Minibinder mutations against very short patch repair endonuclease

A tryptophan, flanked in sequence by a phenylalanine and a histidine, marks the site on this target, the bacterial very short patch repair endonuclease. The binder is a 70-residue minibinder with three helices. All structures and outcomes here come from a structural model, so they are plausible predictions that no measurement has checked.

Target sequence: MADIFTKKKRSQIMASISGKETKQEIAVRSFLFSRGFRFRKNVETLPGKPDIVLPKYKAVIFVNGCFWHGHNCKKAARPTSNTEFWNTKISGNMERDSRVESELKQSGWKVFTVWNCELNNKQRFDDTINNLIANLNS

Starting binder sequence: MRIIAMLITNKRLGRIIKRLKREGRIREAKRLSRISNRLLFITYKEAMRYRKRHGVSELAIENVFKLILL

Here is the predicted structure of the unmutated complex.
């Protein structure tokens, strides 16, 4: 790694390269487990390969990065350079997300999306996941 | 690793493109922008292959792109 990065930034890059699951994914699963929920994460036959599957509730949860999936928030601001690439990739992801959501709903699944920006703060994390839990039977 | 080097290259191209625009060299900026976009598509493909081979989460790859390019 070139020394053009701060030590903090270099550590973040190296951690990201070696990680299989993000801190956000782990945190959401841990919270659900602590509340007595049981879930699966190896259901690869489902459209979009949801991060969390709750068969008891016929529900899936996607834990999405705001930038990559085009969330309407400050952390998803698109770059002013390479706009053709970014628009193509992000818009394509959003179209795929919409198609996957439709496929899952047509198969009887409830689909929940949790955005990374909702998980950066303890209060927002708690509010977001508790609201999701309250809606599992809707 | 190759993805990081490619992203650093793209970051440097972005700086050059911005300078060309400030200097009014719009044709040169557009030409370099097309090259930069093509390189970034190649980089994305390499990142997805790496993700698949090593079981790296999509968010982890997104974080690397953001940390280097933004």
């Amino acid at each position: 790694m070139a020394d053009i990065f701060t030590k903090k930034k270099r550590s973040q890059i190296m951690a990201s390269i070696s990680g299989k699951e993000t801190k956000q994914e782990i945190a959401v699963r841990s919270f659900l487990f602590s509340r007595g929920f049981r879930f699966r994460k190896n259901v690869e036959t489902l459209p979009g390969k949801p991060d969390i599957v709750l068969p008891k509730y016929k529900a899936v949860i996607f834990v999405n990065g705001c930038f990559w999936h085009g969330h309407n928030c400050k952390k998803a601001a698109r770059p002013t350079s390479n706009t053709e690439f970014w628009n193509t990739k992000i818009s394509g992801n959003m179209e795929r997300d919409s198609r996957v959501e439709s496929e899952l709903k047509q198969s009887g699944w409830k689909v929940f999306t949790v955005w990374n920006c909702e998980l950066n703060n303890k209060q927002r994390f708690d509010d977001t996941i508790n609201n999701l839990i309250a809606n599992l039977n809707s | 690793m190759r993805i990081i080097a490619m992203l650093i290259t793209n970051k440097r191209l972005g700086r050059i493109i911005k300078r060309l625009k400030r200097e009014g060299r719009i044709r040169e900026a557009k030409r370099l922008s097309r090259i930069s976009n093509r390189l970034l598509f190649i980089t994305y493909k390499e990142a997805m292959r790496y993700r698949k081979r090593h079981g790296v989460s999509e968010l982890a790859i997104e974080n690397v792109f953001k940390l280097i390019l933004l």

At the start, binder helix 1 lies against the target's N-terminal region, and helix 2 runs past target Asn82, Phe85 and Trp86. Helix 3 reaches from target Trp68 and its neighbours to the target helix carrying Ile13 and Ser16. Each candidate is made from the current lead, initially the starting design, and compared with it. All mutations are in the binder.

Candidate 1. Note re A60T: it weakens predicted affinity for the target. Ala60, in helix 3, only grazes target Ser16, Gly19 and Thr22, whereas threonine rests against target Ile17. Binder Val64 also gains contact with that isoleucine, but binder Tyr50 loses its hydrogen bond to the isoleucine's backbone, and binder Glu58 leaves target Trp68. The branched side chain may crowd a spot better suited to alanine. The starting design stays in the lead.

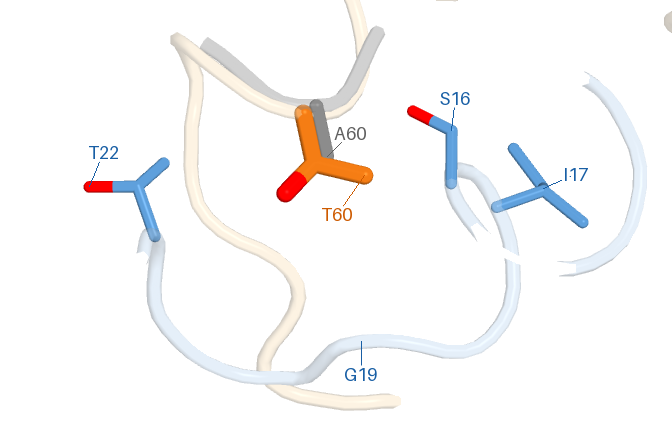
A60T near target Ser16, Ile17, Gly19 and Thr22, with the old side chain in gray, the new one in orange and target residues in blue. Dashes in these pictures mark polar contacts in a single prediction; the text follows the consensus of the predictions, so the two can differ.

Candidate 2. What L40W does, basically, is leave predicted binding about where it was. Leu40, in helix 2, sits against target Asn82, Phe85 and Trp86. Tryptophan keeps these partners and adds a hydrogen bond to Asn82, while binder Asn37, Phe41 and Tyr44 each give up some packing nearby. The position accepts a large ring, but gains and losses appear to cancel. The mutation is not kept.

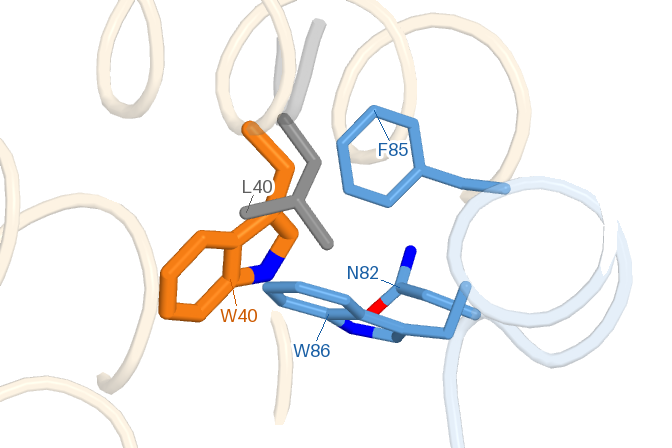
L40W beside target Asn82, Phe85 and Trp86.

Candidate 3. The binder with L40A is predicted to outbind the current lead. Alanine still touches target Asn82 and Phe85 but no longer reaches Trp86. Elsewhere, binder Lys18 gains a hydrogen bond to target Thr80, binder Met48 meets target Trp68, and binder Leu59 meets target Glu25, although some other packing is lost. Since tryptophan brings no net gain, bulk seems unnecessary here, and a small, helix-favoring residue may let the surrounding surfaces settle together. L40A is carried forward.

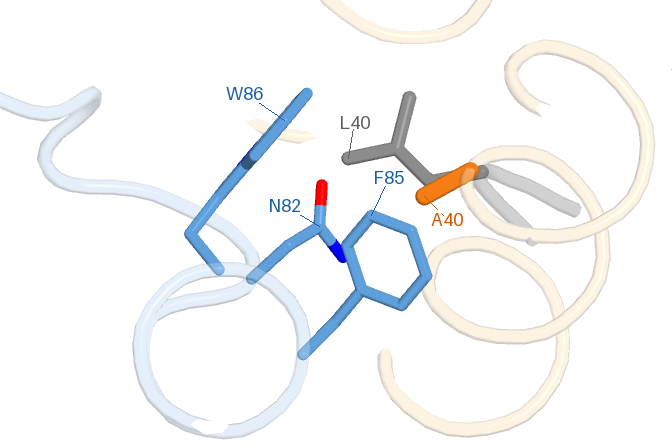
L40A with target Asn82, Phe85 and Trp86.

Candidate 4. Note re N63G + L70Y: predicted affinity falls sharply. Asn63, in helix 3, lightly brushes target Ser16 and Thr22, and glycine makes no lasting contact. At the binder's C-terminus, Leu70 lies against target Arg78 and Pro79. Tyrosine extends that packing to Ala77 and hydrogen-bonds to the backbone of Ala77 and Arg78. However, binder Ser57 and Glu62 lose hydrogen bonds to the backbone of target Lys20 and Phe67, respectively. Glycine may loosen helix 3, though the two mutations cannot be separated. Both are dropped.

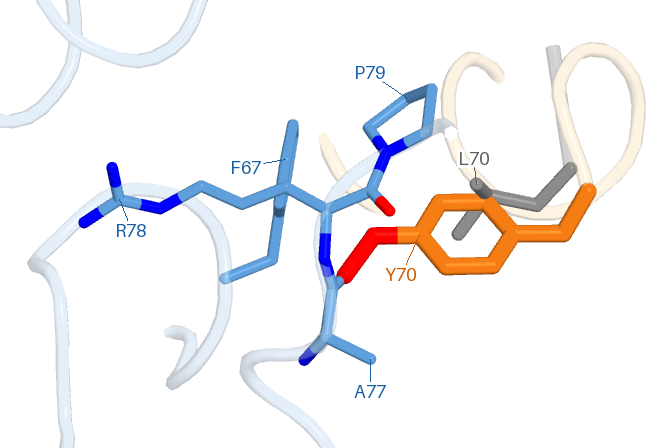
L70Y with target Phe67, Ala77, Arg78 and Pro79.

Candidate 5. What S36G + F41K + N63R does is reduce predicted binding. In helix 2, Gly36 gives up the serine's hydrogen bond to target Asn82, while Lys41 lies against target Phe85 as the phenylalanine did. Arg63 makes firmer contact with target Ser16 than the asparagine. Binder Asn37 trades its hydrogen bond to Asn82 for one to the Phe85 backbone, and binder Glu62 loses hydrogen bonds to the backbone of target Cys66 and Phe67. This candidate alone cannot assign the cost, and the lead is unchanged.

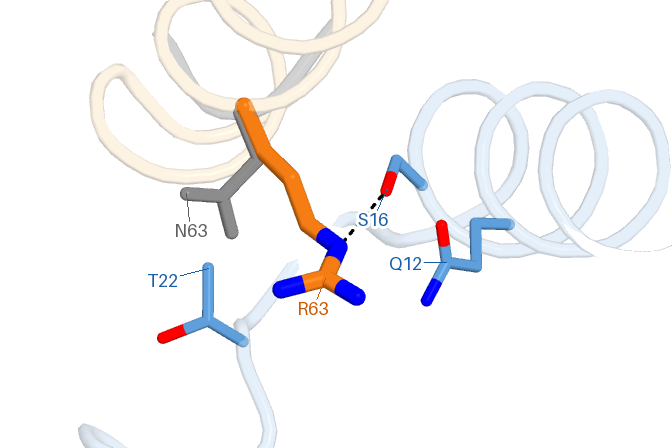
N63R near target Gln12, Ser16 and Thr22.

Candidate 6. The binder with N63R alone is predicted to underperform the current lead by a wide margin. Arginine again leans on target Ser16, but binder Glu62 loses its hydrogen bond to the target Cys66 backbone, and binder Ala40 loses target Asn82. A long, positively charged side chain may disturb the seating of helix 3. The loss is larger than in candidate 5, which suggests that S36G and F41K together soften it. N63R is not kept.

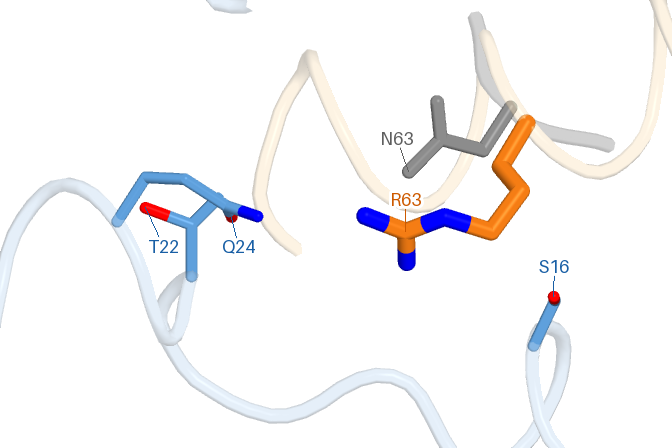
N63R with target Ser16, Thr22 and Gln24.

Candidate 7. Note re Y44K: it greatly weakens predicted affinity. Tyr44, in helix 2, lies against target Trp68, Phe85 and Lys89. With lysine in its place, the model finds no reliable placement for the binder, so new contacts cannot be described. A broad aromatic ring probably suits this pair of target rings, whereas lysine offers less flat surface and would bring positive charge near Lys89. Tyr44 stays.

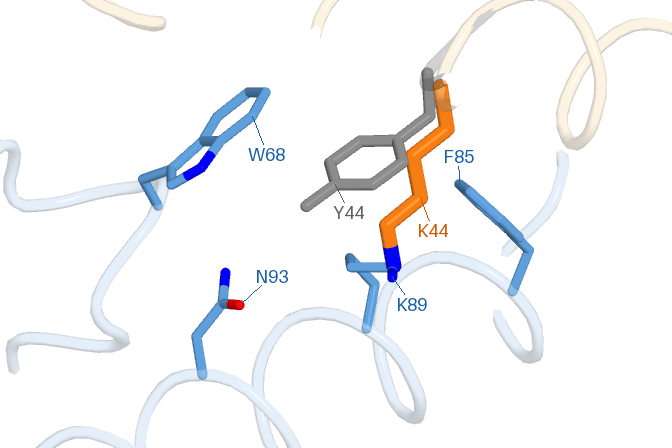
Y44K laid onto the earlier design's pose, with target Trp68, Phe85, Lys89 and Asn93.

Candidate 8. What F41K + H54Y + N63R does is cut predicted binding steeply. Lys41 keeps the contact with target Phe85. His54, in helix 2, makes a backbone hydrogen bond to target Lys20, which tyrosine only skims. Arg63 touches target Ser16 and now hydrogen-bonds to Gln24. N63R is very costly by itself and could account for the result, so little can be concluded about the other two mutations. None is kept.

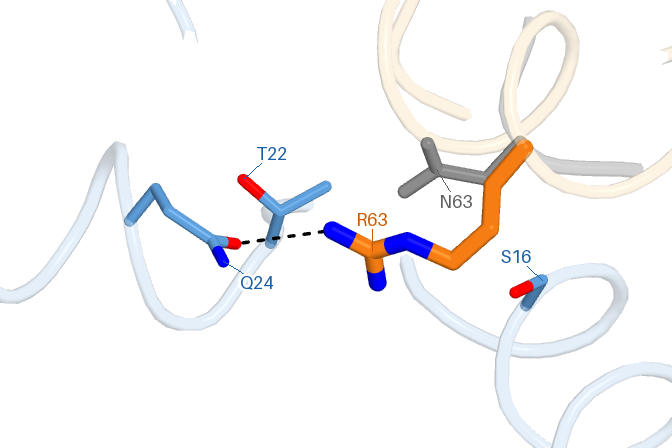
N63R alongside target Ser16, Thr22 and Gln24.

Candidate 9. The binder with I8L + L70N is predicted to fall far short of the current lead. In helix 1, Leu8 touches target Phe5 just as the isoleucine did. Asn70 only brushes target Ala77, Arg78 and Pro79, where Leu70 sat firmly against the last two. Along helix 3, binder Leu59, Val64 and Leu67 lose contact with target Glu25, Ser16 and Gln12, respectively. A small polar residue may hold the binder's tail poorly against the proline, but I8L could also contribute. Both are dropped.

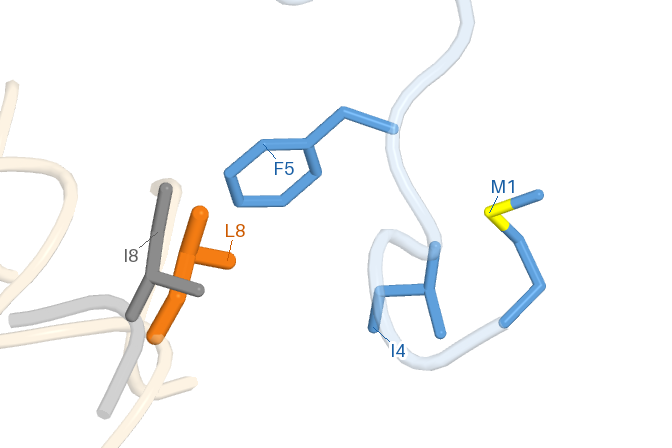
I8L near target Met1, Ile4 and Phe5.

Candidate 10. Note re R15L + M48L + L69Y: predicted affinity is much weaker. Leu15, in helix 1, loses the arginine's marginal contact with target Ile4, and Leu48, in helix 2, loses the methionine's contact with target Trp68. Tyr69, in helix 3, keeps the leucine's packing against target Pro79 and Trp86 and adds hydrogen bonds to Asn82 and Trp86. Binder Lys66 loses its hydrogen bond to the target Lys75 backbone. The new bonds do not rescue the combination, and no single cause stands out. The lead is unchanged.

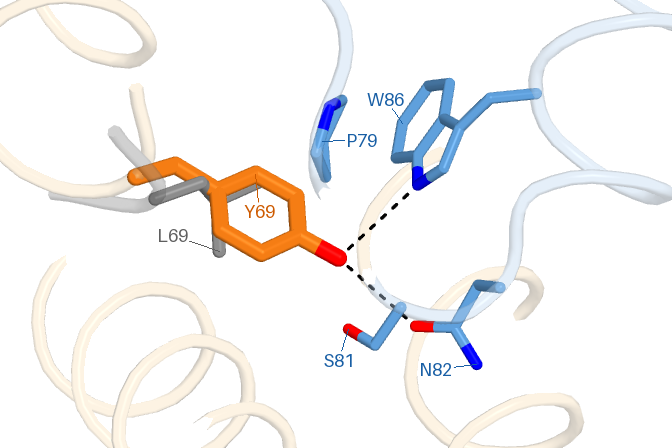
L69Y with target Pro79, Ser81, Asn82 and Trp86.

Candidate 11. What L59Y + L70I does is lower predicted binding drastically. In the current lead, Leu59 of helix 3 fits against target Thr22, Glu25 and Asn116, and binder Leu70 against target Arg78 and Pro79. The mutant has no dependable modelled pose. Tyrosine may be too large for the first site, or isoleucine's branching may fit the second poorly. Both leucines stay.

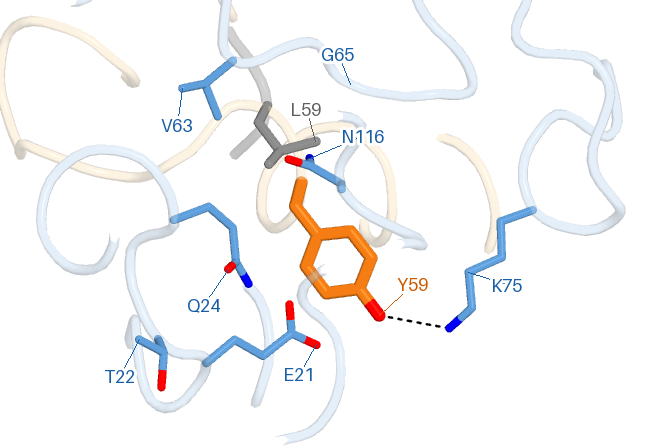
L59Y among target Glu21, Thr22, Gln24, Val63, Gly65, Lys75 and Asn116.

Candidate 12. The binder with I8V + R12E + L69F is predicted to trail the current lead badly. Before mutation, binder Ile8 touches target Phe5, binder Arg12 grazes target Ile4, and binder Leu69 lies against target Pro79 and Trp86. Afterwards the model cannot place the binder with confidence. The set shortens one side chain, reverses a charge and enlarges another side chain, and any of these could matter. This is the second poor candidate with a ring at position 69, though neither isolates it. Nothing is kept.

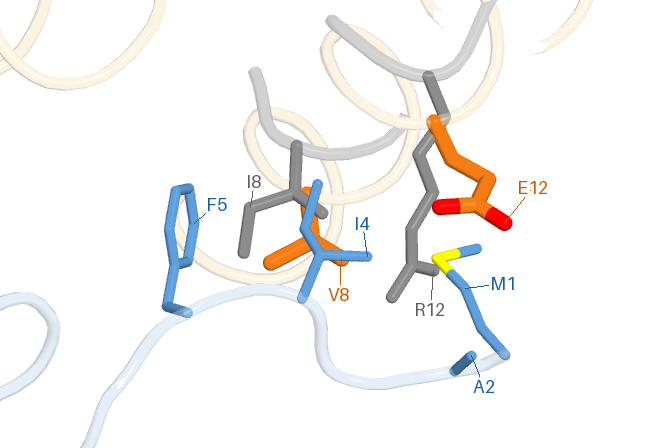
I8V and R12E near target Met1, Ala2, Ile4 and Phe5.

Candidate 13. Note re F41L + L70V: the pair weakens predicted affinity. Leu41 keeps the contact with target Phe85, and Val70 touches target Ala77 as well as Arg78 and Pro79. Binder Ala40 loses target Asn82, and binder Leu59 loses target Glu25. Both mutated residues remain engaged, so their own contacts do not explain the decline, and slightly different seating may be responsible. Both are dropped.

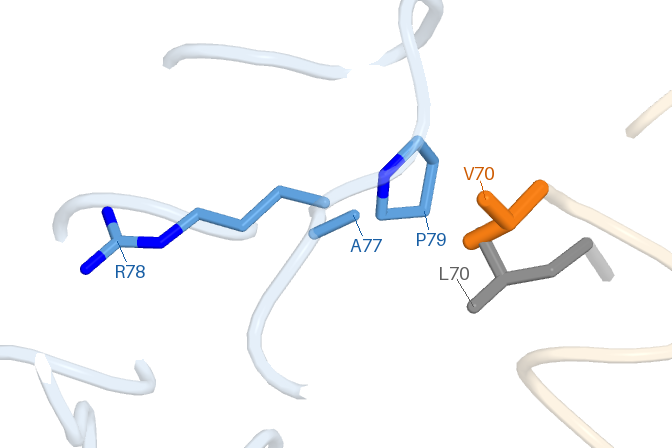
L70V against target Ala77, Arg78 and Pro79.

Candidate 14. What K66I does, basically, is reduce predicted binding. Lys66, in helix 3, lies along target Phe67 and hydrogen-bonds to the backbone of target Lys75. Isoleucine keeps the ring contact but has no polar tip for the bond. Lysine probably suits the position because it offers both a hydrocarbon stem and a far-reaching amino group. Lys66 stays.

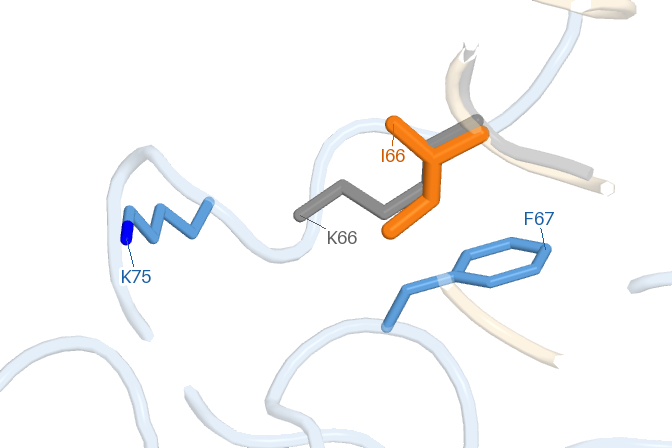
K66I with target Phe67 and Lys75.

Candidate 15. The binder with F41Y + E62T is predicted to bind far more weakly than the current lead. Binder Phe41 touches target Phe85. Glu62, in helix 3, lies against target Gly65, Phe67 and Trp68 and hydrogen-bonds to the backbone of Cys66, Phe67 and Trp68. No trustworthy pose emerges for the mutant. Threonine is probably too short to replace the carboxylate along that backbone, although the added hydroxyl at position 41 is not tested separately. Neither is kept.

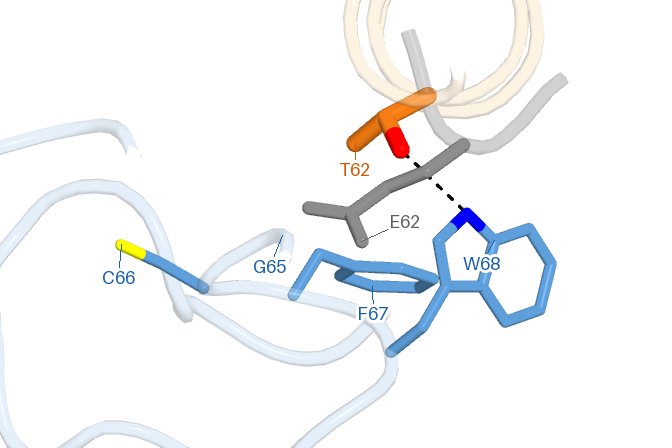
E62T beside target Gly65, Cys66, Phe67 and Trp68.

Candidate 16. Note re E58D + E62L: predicted affinity drops a long way. Glu58, in helix 3, touches target Trp68 and hydrogen-bonds to His69, while the shorter aspartate holds no stable contact. Leu62 touches only target Trp68 and cannot make the glutamate's bonds to the target backbone. The binder shifts, and its Lys18 loses the hydrogen bond to target Thr80. Together with candidate 15, this suggests that these polar contacts help set the binder's position. Both glutamates stay.

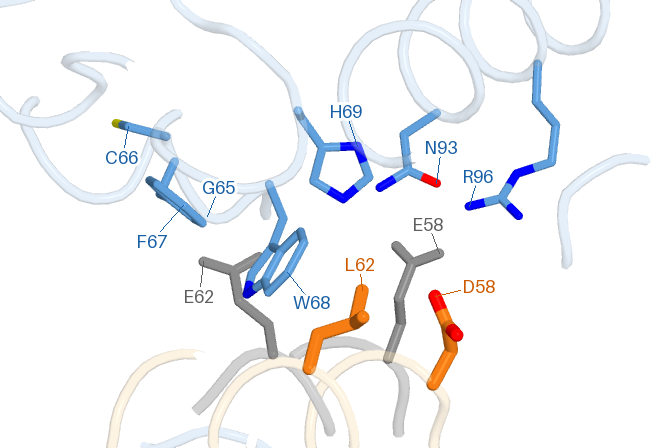
E62L and E58D with target Gly65, Cys66, Phe67, Trp68, His69, Asn93 and Arg96.

Candidate 17. What E58D + L59M does is reduce predicted binding severely. Asp58 touches target Trp68 this time but again lacks the hydrogen bond to His69. Met59 keeps target Thr22 and exchanges Glu25 and Asn116 for Gln24, Val63, Asn64 and Gly65. Wider packing does not make the pair favorable. Aspartate's shorter reach is a plausible cause, though methionine may share the cost. The lead is unchanged.

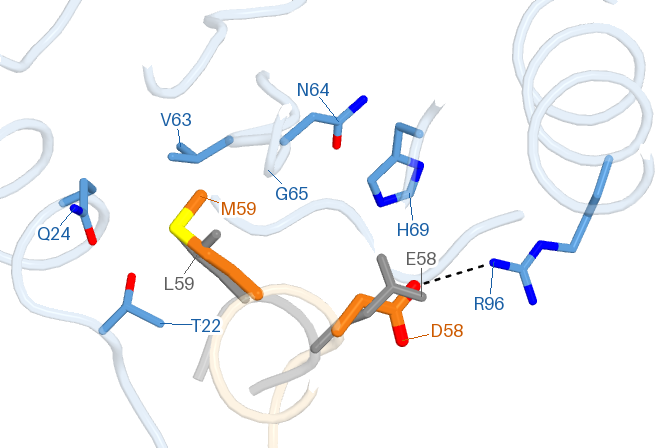
L59M and E58D with target Thr22, Gln24, Val63, Asn64, Gly65, His69 and Arg96.

Candidate 18. The binder with I17V + F41K is predicted to outbind the current lead. Binder position 17, in helix 1, has no persistent target contact as either isoleucine or valine. Lys41 stays against target Phe85, presumably through its hydrocarbon stem, and binder Asn10 gains a hydrogen bond to target Asn82. The contacts explain little of the gain, and neither mutation can take sole credit. F41K's earlier appearances both included the costly N63R. Both mutations are carried forward, joining L40A.

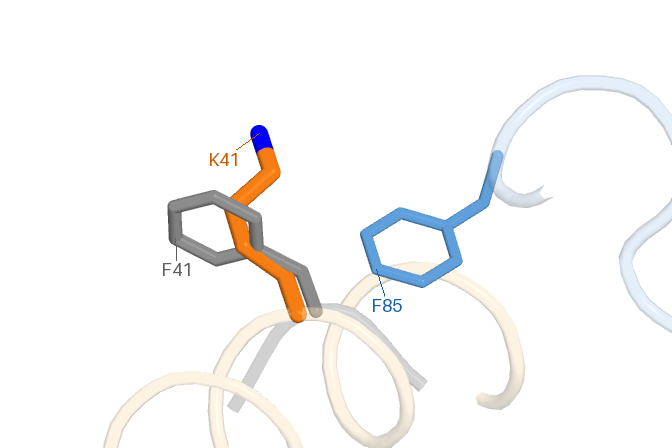
F41K against target Phe85.

Candidate 19. Note re S36G + K45E + N63Q: the set improves predicted affinity. Gly36 gives up the serine's hydrogen bonds to target Asn82. Neighbouring binder Asn37 now packs against Asn82, bonds to it through its own backbone instead of its side chain, and hydrogen-bonds to the target Phe85 backbone. A similar shift appears in candidate 5, which also carries S36G. Position 45, in helix 2, stays clear of the target, though glutamate may help by reducing the binder's considerable positive charge. Gln63 lightly touches target Ser16, Thr22 and Asn116, and binder Glu62 loses its bond to the target Trp68 backbone. The individual contributions are unresolved, and all three mutations are kept.

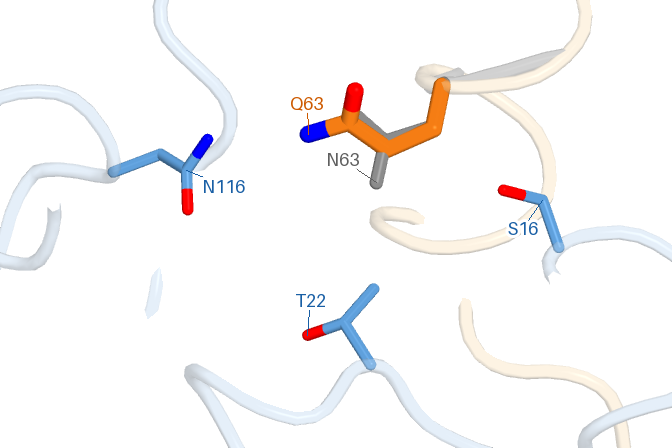
N63Q near target Ser16, Thr22 and Asn116.

The best design overall is candidate 19, carrying I17V + S36G + L40A + F41K + K45E + N63Q. Its modelled interface is confident, and it is predicted to bind far better than the starting design.

Final binder sequence: MRIIAMLITNKRLGRIVKRLKREGRIREAKRLSRIGNRLAKITYEEAMRYRKRHGVSELAIEQVFKLILL

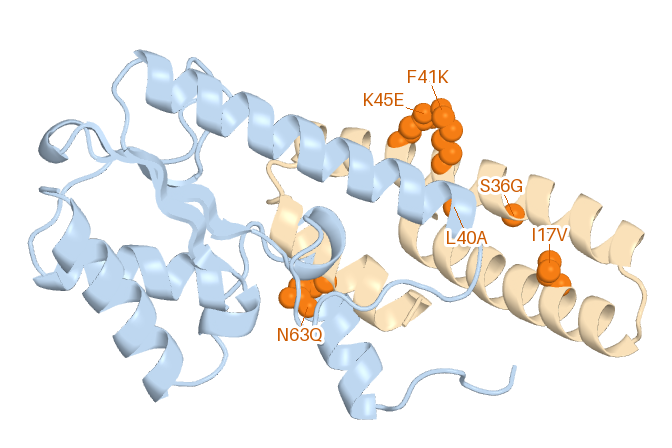
The whole final complex, with the target in pale blue, the binder in pale orange and side chains that differ from the start as orange spheres.

The predictions favor a binder that covers the target's aromatic residues and reaches the backbone beside them. Position 44 wants a ring such as tyrosine against target Trp68, Phe85 and Trp86, and position 66 wants lysine's stem and polar tip for target Phe67 and Lys75. Single mutations support both. Combined mutations suggest keeping full-length glutamates at 58 and 62, for target His69 and the backbone around Phe67, and leucines at 59, 69 and 70, for target Thr22, Trp86 and the Arg78–Pro79 loop. Binder Phe65, Leu67 and Ile68 add hydrophobic contact with target Trp68, Ile13 and Phe5 but are never varied.

Elsewhere the predictions favor modest side chains: alanine at 40 and 60, and a neutral amide at 63. Glycine at 36 and lysine at 41 are accommodated beside target Asn82 and Phe85, as parts of favorable combinations. The predictions argue against arginine at 63, lysine at 44, threonine at 60 and isoleucine at 66, and less directly against shortening either glutamate. Extra contacts at a mutated residue are an unreliable guide, since several candidates gain them while losing hydrogen bonds to the target's backbone elsewhere.